Nanobody replacements at a loop-rich site on endoribonuclease L-PSP

A protein surface that mixes hydrophobic side chains, charges and exposed backbone poses a chemical problem: a binder must fit its shape while compensating for the water it strips from polar groups. Here that surface is a patch of loops and helices on endoribonuclease L-PSP from Pseudomonadota, and the binder is a nanobody. All structures and binding effects described here are computed, not measured.

Target sequence: MLLERINYPELGLPVGPYTHAVIQGDTLYTSGFTAFGTADQDASIGDQAKAIFSQLKSIAKAQNISLQNLVKVTVFVTDMSDMDALRATLAEIYGEHIPASSLIKIEALFAPELKIEIEAIFAL

Starting nanobody: QLQLVETGGGLVKPGGSLRLSCVVSGFSVYYHPMAWVRQAPGKELEWVSTILSVIGLTYYEDSVRGRFTISTDNAKNTLYLQMSSLKPEDTAVYYCARVRRDEVTGEDSFDPWGQGTQVTVSS

Here is the predicted structure of the unmutated complex.
């Protein structure tokens, strides 16, 4: 069993005990990403989601794939009171290639302004 | 409204010490990457140091490593730069700033940042 553990320089160093992604066979698993440290850390949940998908697109580009290769996302949110904006943003990002998806409310994220964290699985 | 106010600059002889302070309002220095940057007369901005307080990590530009110490007081929402063994080439306006990283290019930018405080090292 061979695992490839990858950190992507453009995403900075991991801020904890994780790698950005692990590849096993033809499957790439990402860590959870947030808007931490980006211009959108204190922005709306929709803008934070866009910042997360900018990071996921960077990973996909480094692997010569795209968001069309998404298999599954798990979406963690701290508040579900305005999900219409988030759902519209996600629909726009996915276009015709909608992944398997779970959306879960949690108590808190790494910093108090963070509203959303997403982890992803890609087919290589 | 976001505001960063630097203080503690001044005139000091080579080998001396200064402590710069940056009082922040509108966001938390604990939960946001923070930096000191400087600009010498006629020169470009130069990154000096970064702190990620929430995980206790600090980074320094090579020329200041071992002489400067970045820290925070989270209760006062204040960023510090302790400078020792100061040299004439440390003469600059020093700014504190919040660090933002572009996820695609990996380049850091600074927004917001303060008005700066002048540090002059001369005999």
């Amino acid at each position: 069993m061979l695992l490839e553990r990858i950190n992507y320089p453009e995403l900075g160093l991991p801020v904890g005990p994780y790698t950005h992604a692990v590849i096993q066979g033809d499957t790439l698993y990402t860590s959870g990403f947030t808007a931490f440290g980006t211009a959108d850390q204190d922005a709306s949940i929709g803008d934070q989601a866009k910042a997360i998908f900018s990071q996921l697109k960077s990973i996909a580009k480094a692997q010569n794939i795209s968001l069309q290769n998404l298999v599954k996302v798990t979406v963690f949110v701290t508040d579900m009171s305005d999900m219409d904006a988030l759902r519209a943003t996600l629909a726009e990002i996915y276009g015709e290639h909608i992944p398997a998806s779970s959306l879960i409310k949690i108590e808190a994220l790494f910093a108090p302004e963070l509203k959303i964290e997403i982890e992803a699985i890609f087919a290589l | 409204q976001l505001q960063l106010v630097e203080t503690g600059g001044g005139l000091v002889k080579p080998g001396g010490s200064l402590r710069l302070s940056c009082v922040v309002s509108g966001f938390s220095v604990y939960y946001h990457p923070m930096a000191w940057v400087r600009q010498a007369p006629g020169k470009e901005l130069e990154w000096v140091s970064t702190i990620l307080s929430v995980i206790g990590l600090t980074y320094y530009e090579d020329s200041v490593r071992g002489r400067f110490t970045i820290s925070t007081d989270n209760a006062k929402n204040t960023l510090y730069l302790q400078m020792s063994s100061l040299k004439p080439e440390d003469t600059a306006v020093y700014y504190c700033a919040r660090v933002r990283r572009d996820e695609v290019t990996g380049e850091d930018s600074f927004d917001p940042w303060g008005q700066g405080t002048q540090v002059t090292v001369s005999s």

Numbering is sequential along each chain, with no antibody scheme. Replacements are always in the binder, and each mutant is compared with its parent, the best design so far. CDR1, CDR2 and CDR3 are the binder's recognition loops.

Mutant 1. Problem: Is H to R at position 32, with E to Q at position 103, harmful or helpful? Solution: Harmful, by prediction. In the parent, H32 in CDR1 rests against target Q41 and hydrogen-bonds to target E113, while E103 in CDR3 meets target T38, S54, Q55 and S58. The mutant cannot be placed reliably, and neither replacement can be blamed alone.

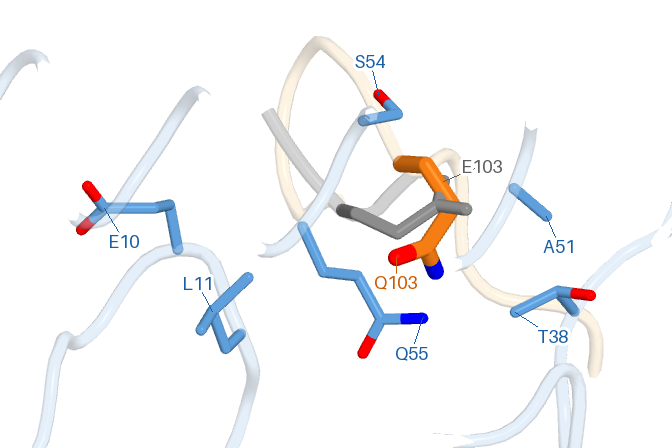
E to Q at position 103 is shown with the old side chain gray, the new one orange, and target residues, including T38, S54 and Q55, blue. Each close-up shows one of several predicted models, with close polar atoms joined by dashes; the text goes by what most predictions agree on, which may be fewer bonds.

Mutant 2. Problem: What is the expected outcome of L to W at position 52 with V to Y at position 54? Solution: Probably diminished binding. In the parent's CDR2, L52 makes no lasting target contact and V54 lies against target F36 and F110. Two large rings may crowd this loop, but the mutant's bound arrangement is uncertain.

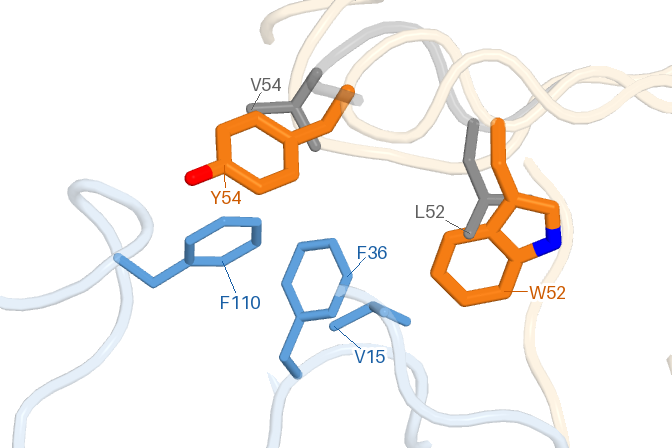
L to W at position 52 and V to Y at position 54 appear with target V15, F36 and F110.

Mutant 3. Problem: Does V to F at position 99 reduce predicted affinity? Solution: Yes, it does. The parent's V99 in CDR3 only grazes target G37. With no dependable model of the mutant complex, the contacts do not explain the loss.

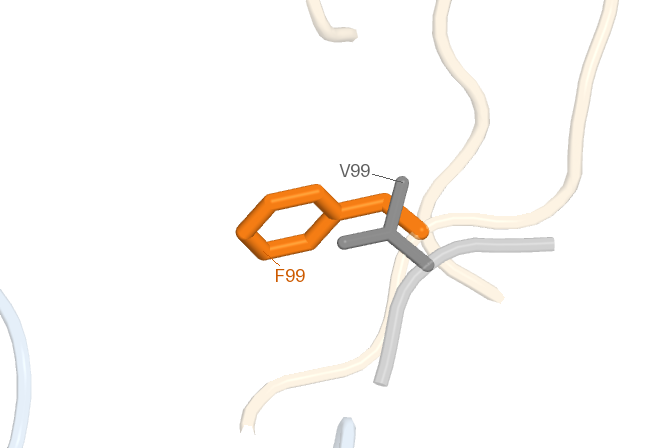
V to F at position 99 has no target residue close enough to draw.

Mutant 4. Problem: Does G to S at position 106 give a stronger or weaker binder than the parent? Solution: A weaker one, as computed. The parent's G106 in CDR3 just brushes target E10. Glycine may permit a useful loop shape, though the mutant's geometry is too uncertain to tell.

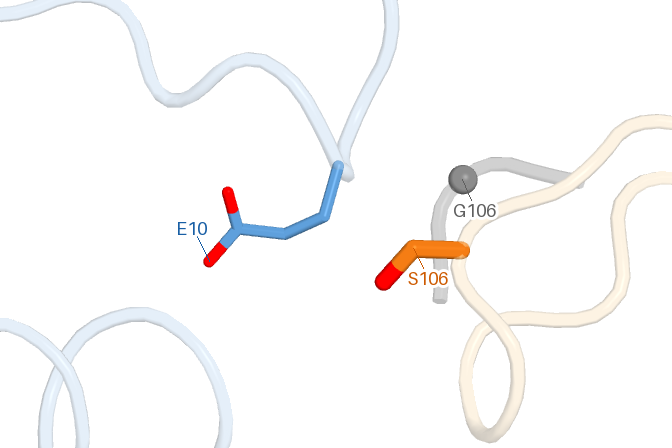
G to S at position 106 appears beside target E10.

Mutant 5. Problem: Is H to K at position 32, with V to Y at position 54, harmful or helpful? Solution: Apparently harmful to predicted binding. The pair alters both a polar contact, with target Q41 and E113, and a hydrophobic one, with target F36 and F110. No reliable structure shows which matters more.

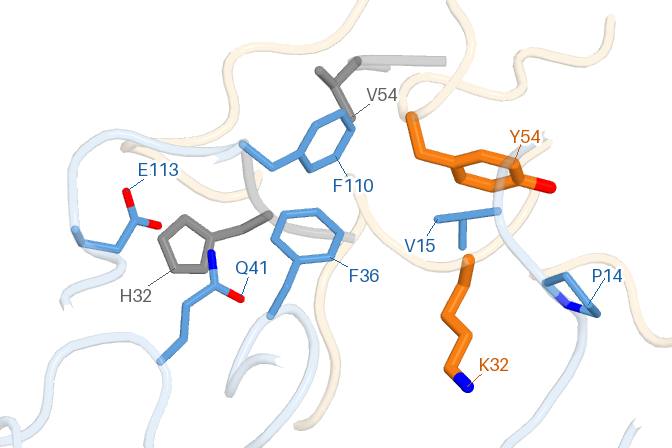
H to K at position 32 and V to Y at position 54 appear with target F36, Q41, F110 and E113.

Mutant 6. Problem: What is the expected outcome of Y to F at position 31? Solution: Probably unchanged binding, so the parent stays. Its Y31 in CDR1 leans on target A111 and P112 and makes a backbone hydrogen bond to target Q41. The hydroxyl therefore seems dispensable, although the mutant's own contacts are uncertain.

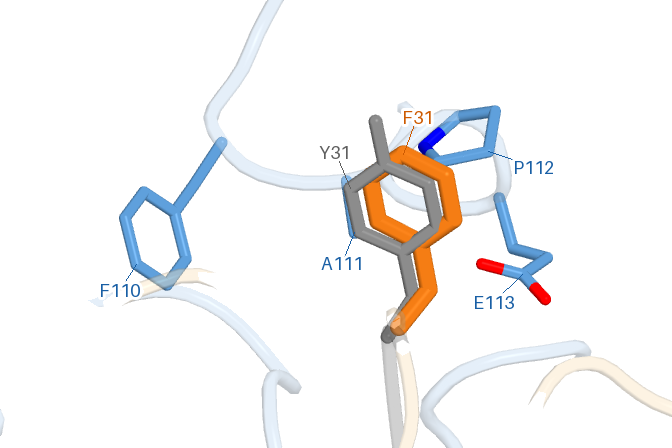
Y to F at position 31 appears with target F110, A111, P112 and E113.

Mutant 7. Problem: Does E to T at position 103 reduce predicted affinity? Solution: No, it raises it greatly, and this mutant becomes the parent. Threonine keeps glutamate's packing against target T38 and Q55 but gives up its contacts with target S54 and S58. Elsewhere, binder R100 gains a salt bridge to target D42. A short, uncharged side chain plausibly fits better beside this helix.

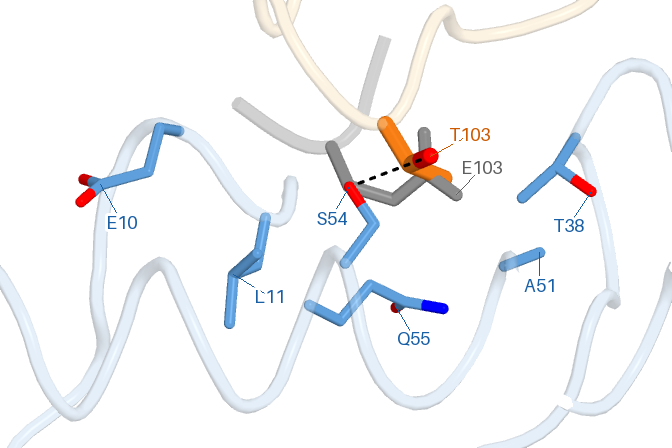
E to T at position 103 appears with target T38, S54 and Q55.

Mutant 8. Problem: Does H to R at position 32 give a stronger or weaker binder? Solution: A weaker one, by prediction. Like histidine, arginine contacts target Q41, and it forms salt bridges with target D42 and E113. However, binder R98 and R100 lose their bridges to target D42, and binder Y59 leaves target L13. The added charge may simply compete with existing ones.

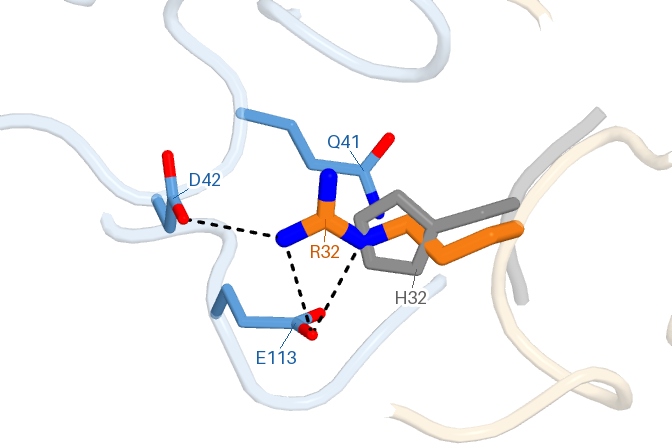
H to R at position 32 appears with target Q41, D42 and E113.

Mutant 9. Problem: Is H to S at position 32, with V to L at position 54, harmful or helpful? Solution: Harmful, the computation suggests. Serine loses histidine's hold on target Q41 and E113, while leucine keeps target F110 but loses target F36. The bridge from binder R98 to target D42 also goes. Either replacement could be responsible.

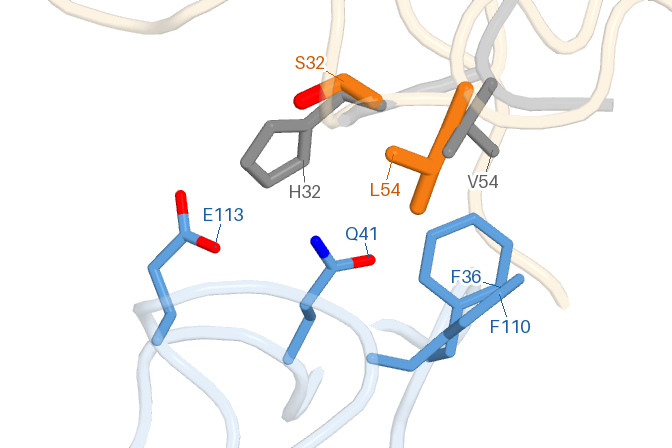
H to S at position 32 and V to L at position 54 appear with target F36, Q41, F110 and E113.

Mutant 10. Problem: What is the expected outcome of V to E at position 54 with R to K at position 100? Solution: Probably diminished binding. Glutamate loses target F36 and sets a charge against hydrophobic target F110. In CDR3, lysine still lies along target T38 and A39 but lacks arginine's hydrogen bonds to their backbone and its bridge to target D42. Both may contribute.

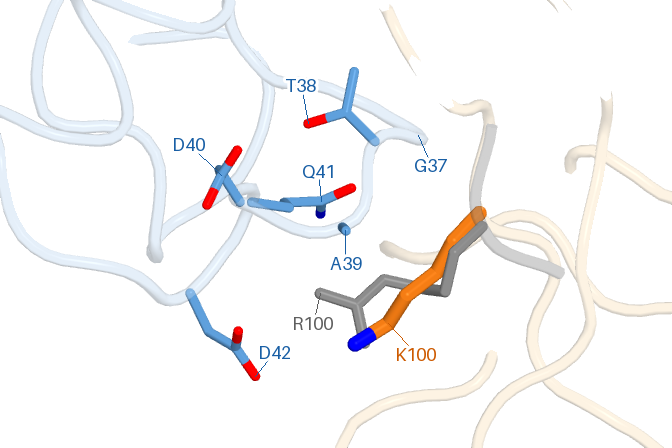
R to K at position 100 appears with target T38, A39 and D42.

Mutant 11. Problem: Does R to V at position 101 reduce predicted affinity? Solution: Yes, sharply. The parent's R101 in CDR3 lies against target L11, hydrogen-bonds to that residue's backbone and to target Q55, and pairs backbone to backbone with target G37. Valine presumably lacks the reach and polar groups for the side-chain contacts, though its placement is unresolved.

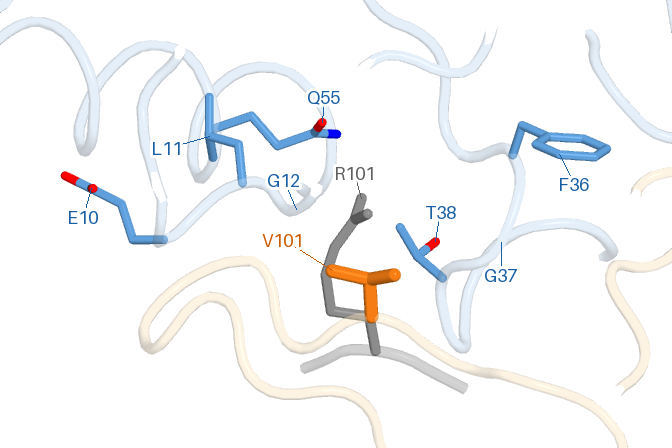
R to V at position 101 appears with target L11, G37 and Q55.

Mutant 12. Problem: Does V to Y at position 54, with Y to R at position 59, give a stronger or weaker binder? Solution: A weaker one, as modelled. In CDR2, Y54 retains only target F110 of valine's two aromatic partners, and R59 merely skims target L13, where tyrosine packs. Binder R98 also loses target D42. Poorer packing at either position could explain the result.

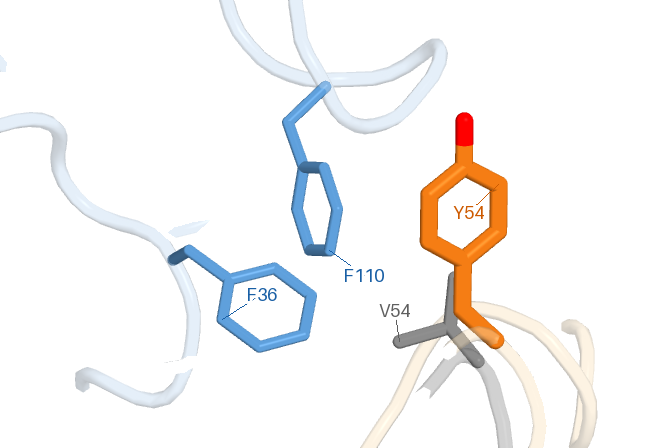
V to Y at position 54 appears with target F36 and F110.

Mutant 13. Problem: Is I to F at position 55 harmful or helpful? Solution: Very helpful, by prediction, and this mutant becomes the parent. In CDR2, isoleucine contacts only target V15, whereas phenylalanine spans target V15, F36 and F110. Binder L57 also gains target V15. Covering this hydrophobic cluster seems to outweigh the contacts lost: binder V54 with target F110, binder Y59 with target L13, and binder R98 with target D42.

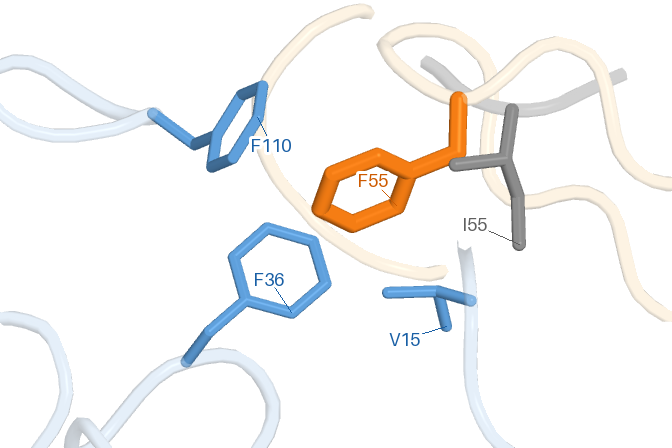
I to F at position 55 appears with target V15, F36 and F110.

Mutant 14. Problem: What is the expected outcome of Y to R at position 31 with T to Y at position 103? Solution: Probably much diminished binding. Binder R31 trades target F110 for target E113. Binder Y103 reaches target L11 and S58 but loses the hydrogen bonds that threonine makes to target S54 in this parent. Lost aromatic packing, lost hydrogen bonds or both may be the cause.

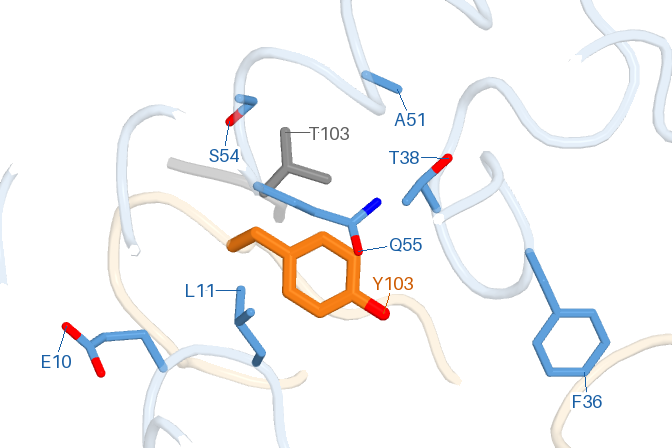
T to Y at position 103 appears with target L11, T38, S54 and Q55.

Mutant 15. Problem: Does R to L at position 100, with S to Y at position 109, reduce predicted affinity? Solution: No, it raises it, and both replacements pass to the new parent. Leucine keeps arginine's packing against target T38 and A39 without the hydrogen bond to the latter's backbone. Binder Y109, also in CDR3, lightly touches target A39, whereas serine has no steady contact. Nonpolar cover may suit this loop, but credit cannot be divided.

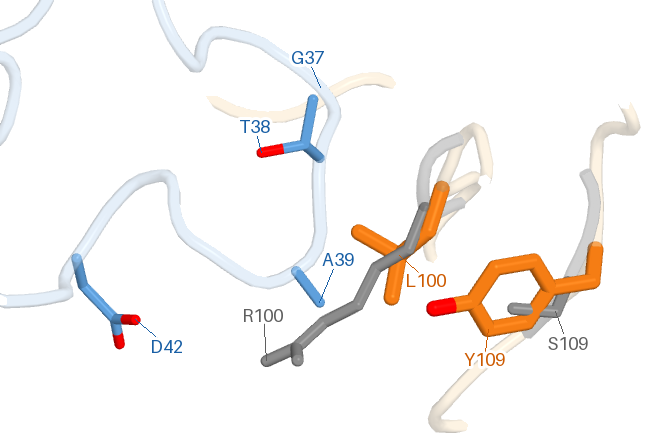
R to L at position 100 and S to Y at position 109 appear with target G37, T38, A39 and D42.

Mutant 16. Problem: Does L to F at position 100, with G to D at position 106, give a stronger or weaker binder? Solution: A far weaker one, as computed. Phenylalanine keeps leucine's partners, target T38 and A39. Aspartate hydrogen-bonds to target S58 but presses against negatively charged target E10, which glycine only grazes. Binder Y31 loses target F110, and binder T103 loses its bonds to target S54. Bulk or charge repulsion may shift the interface.

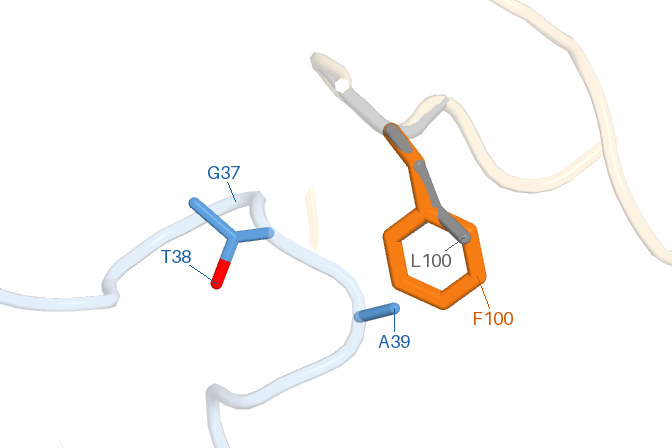
L to F at position 100 appears with target G37, T38 and A39.

Mutant 17. Problem: Is H to N at position 32, with P to V at position 33, harmful or helpful? Solution: Neither, by prediction, so the parent stays. In CDR1, asparagine only brushes histidine's partners, target Q41 and E113, and valine keeps proline's contact with target F36 but not target G37. The contacts do not explain why these losses are tolerated.

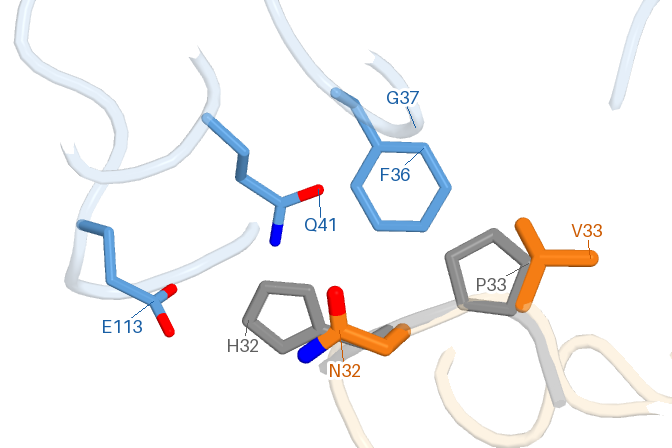
H to N at position 32 and P to V at position 33 appear with target F36, G37, Q41 and E113.

Mutant 18. Problem: What is the expected outcome of Y to W at position 31 with L to I at position 57? Solution: Probably diminished binding. Tryptophan keeps tyrosine's contacts with target Q41, F110, A111 and P112. In CDR2, isoleucine meets target V15 as leucine does, and binder Y59 regains target L13. Nothing in these contacts accounts for the decline.

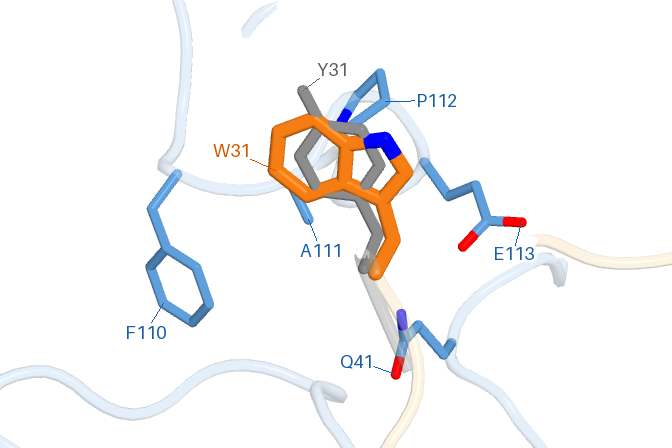
Y to W at position 31 appears with target Q41, F110, A111 and P112.

The best design overall is mutant 15, predicted to bind far better than the start and modelled with a confident interface. It carries I to F at position 55, R to L at position 100, E to T at position 103 and S to Y at position 109.

Final nanobody: QLQLVETGGGLVKPGGSLRLSCVVSGFSVYYHPMAWVRQAPGKELEWVSTILSVFGLTYYEDSVRGRFTISTDNAKNTLYLQMSSLKPEDTAVYYCARVLRDTVTGEDYFDPWGQGTQVTVSS

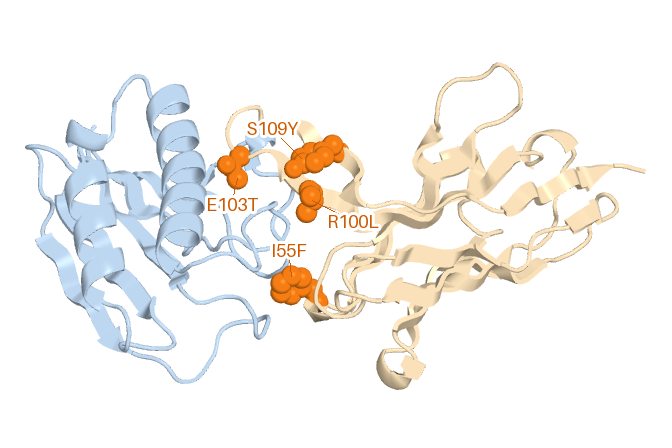
The whole final complex shows the target in pale blue and the binder in pale orange, with side chains that differ from the start as orange spheres.

Against this target, the predictions most clearly favor three binder side chains: aromatic F55 across target V15, F36 and F110; long, polar R101 reaching the backbone around target E10 and L11; and small, neutral T103 beside target T38, S54 and Q55. Binder P33, V54 and L57 add hydrophobic packing, and leucine at position 100 is favored together with tyrosine at position 109, near target A39. Position 31 suits tyrosine or phenylalanine. Position 32 suits histidine, with asparagine tolerated alongside valine at position 33.

The predictions argue against arginine at position 32, phenylalanine at position 99, valine at position 101 and giving up glycine at position 106. Larger or charged residues at position 54 also fare poorly, though only paired replacements test them. Overall, the computed results favor hydrophobic coverage and well-placed hydrogen bonds over salt bridges to target D42, which the best design does without.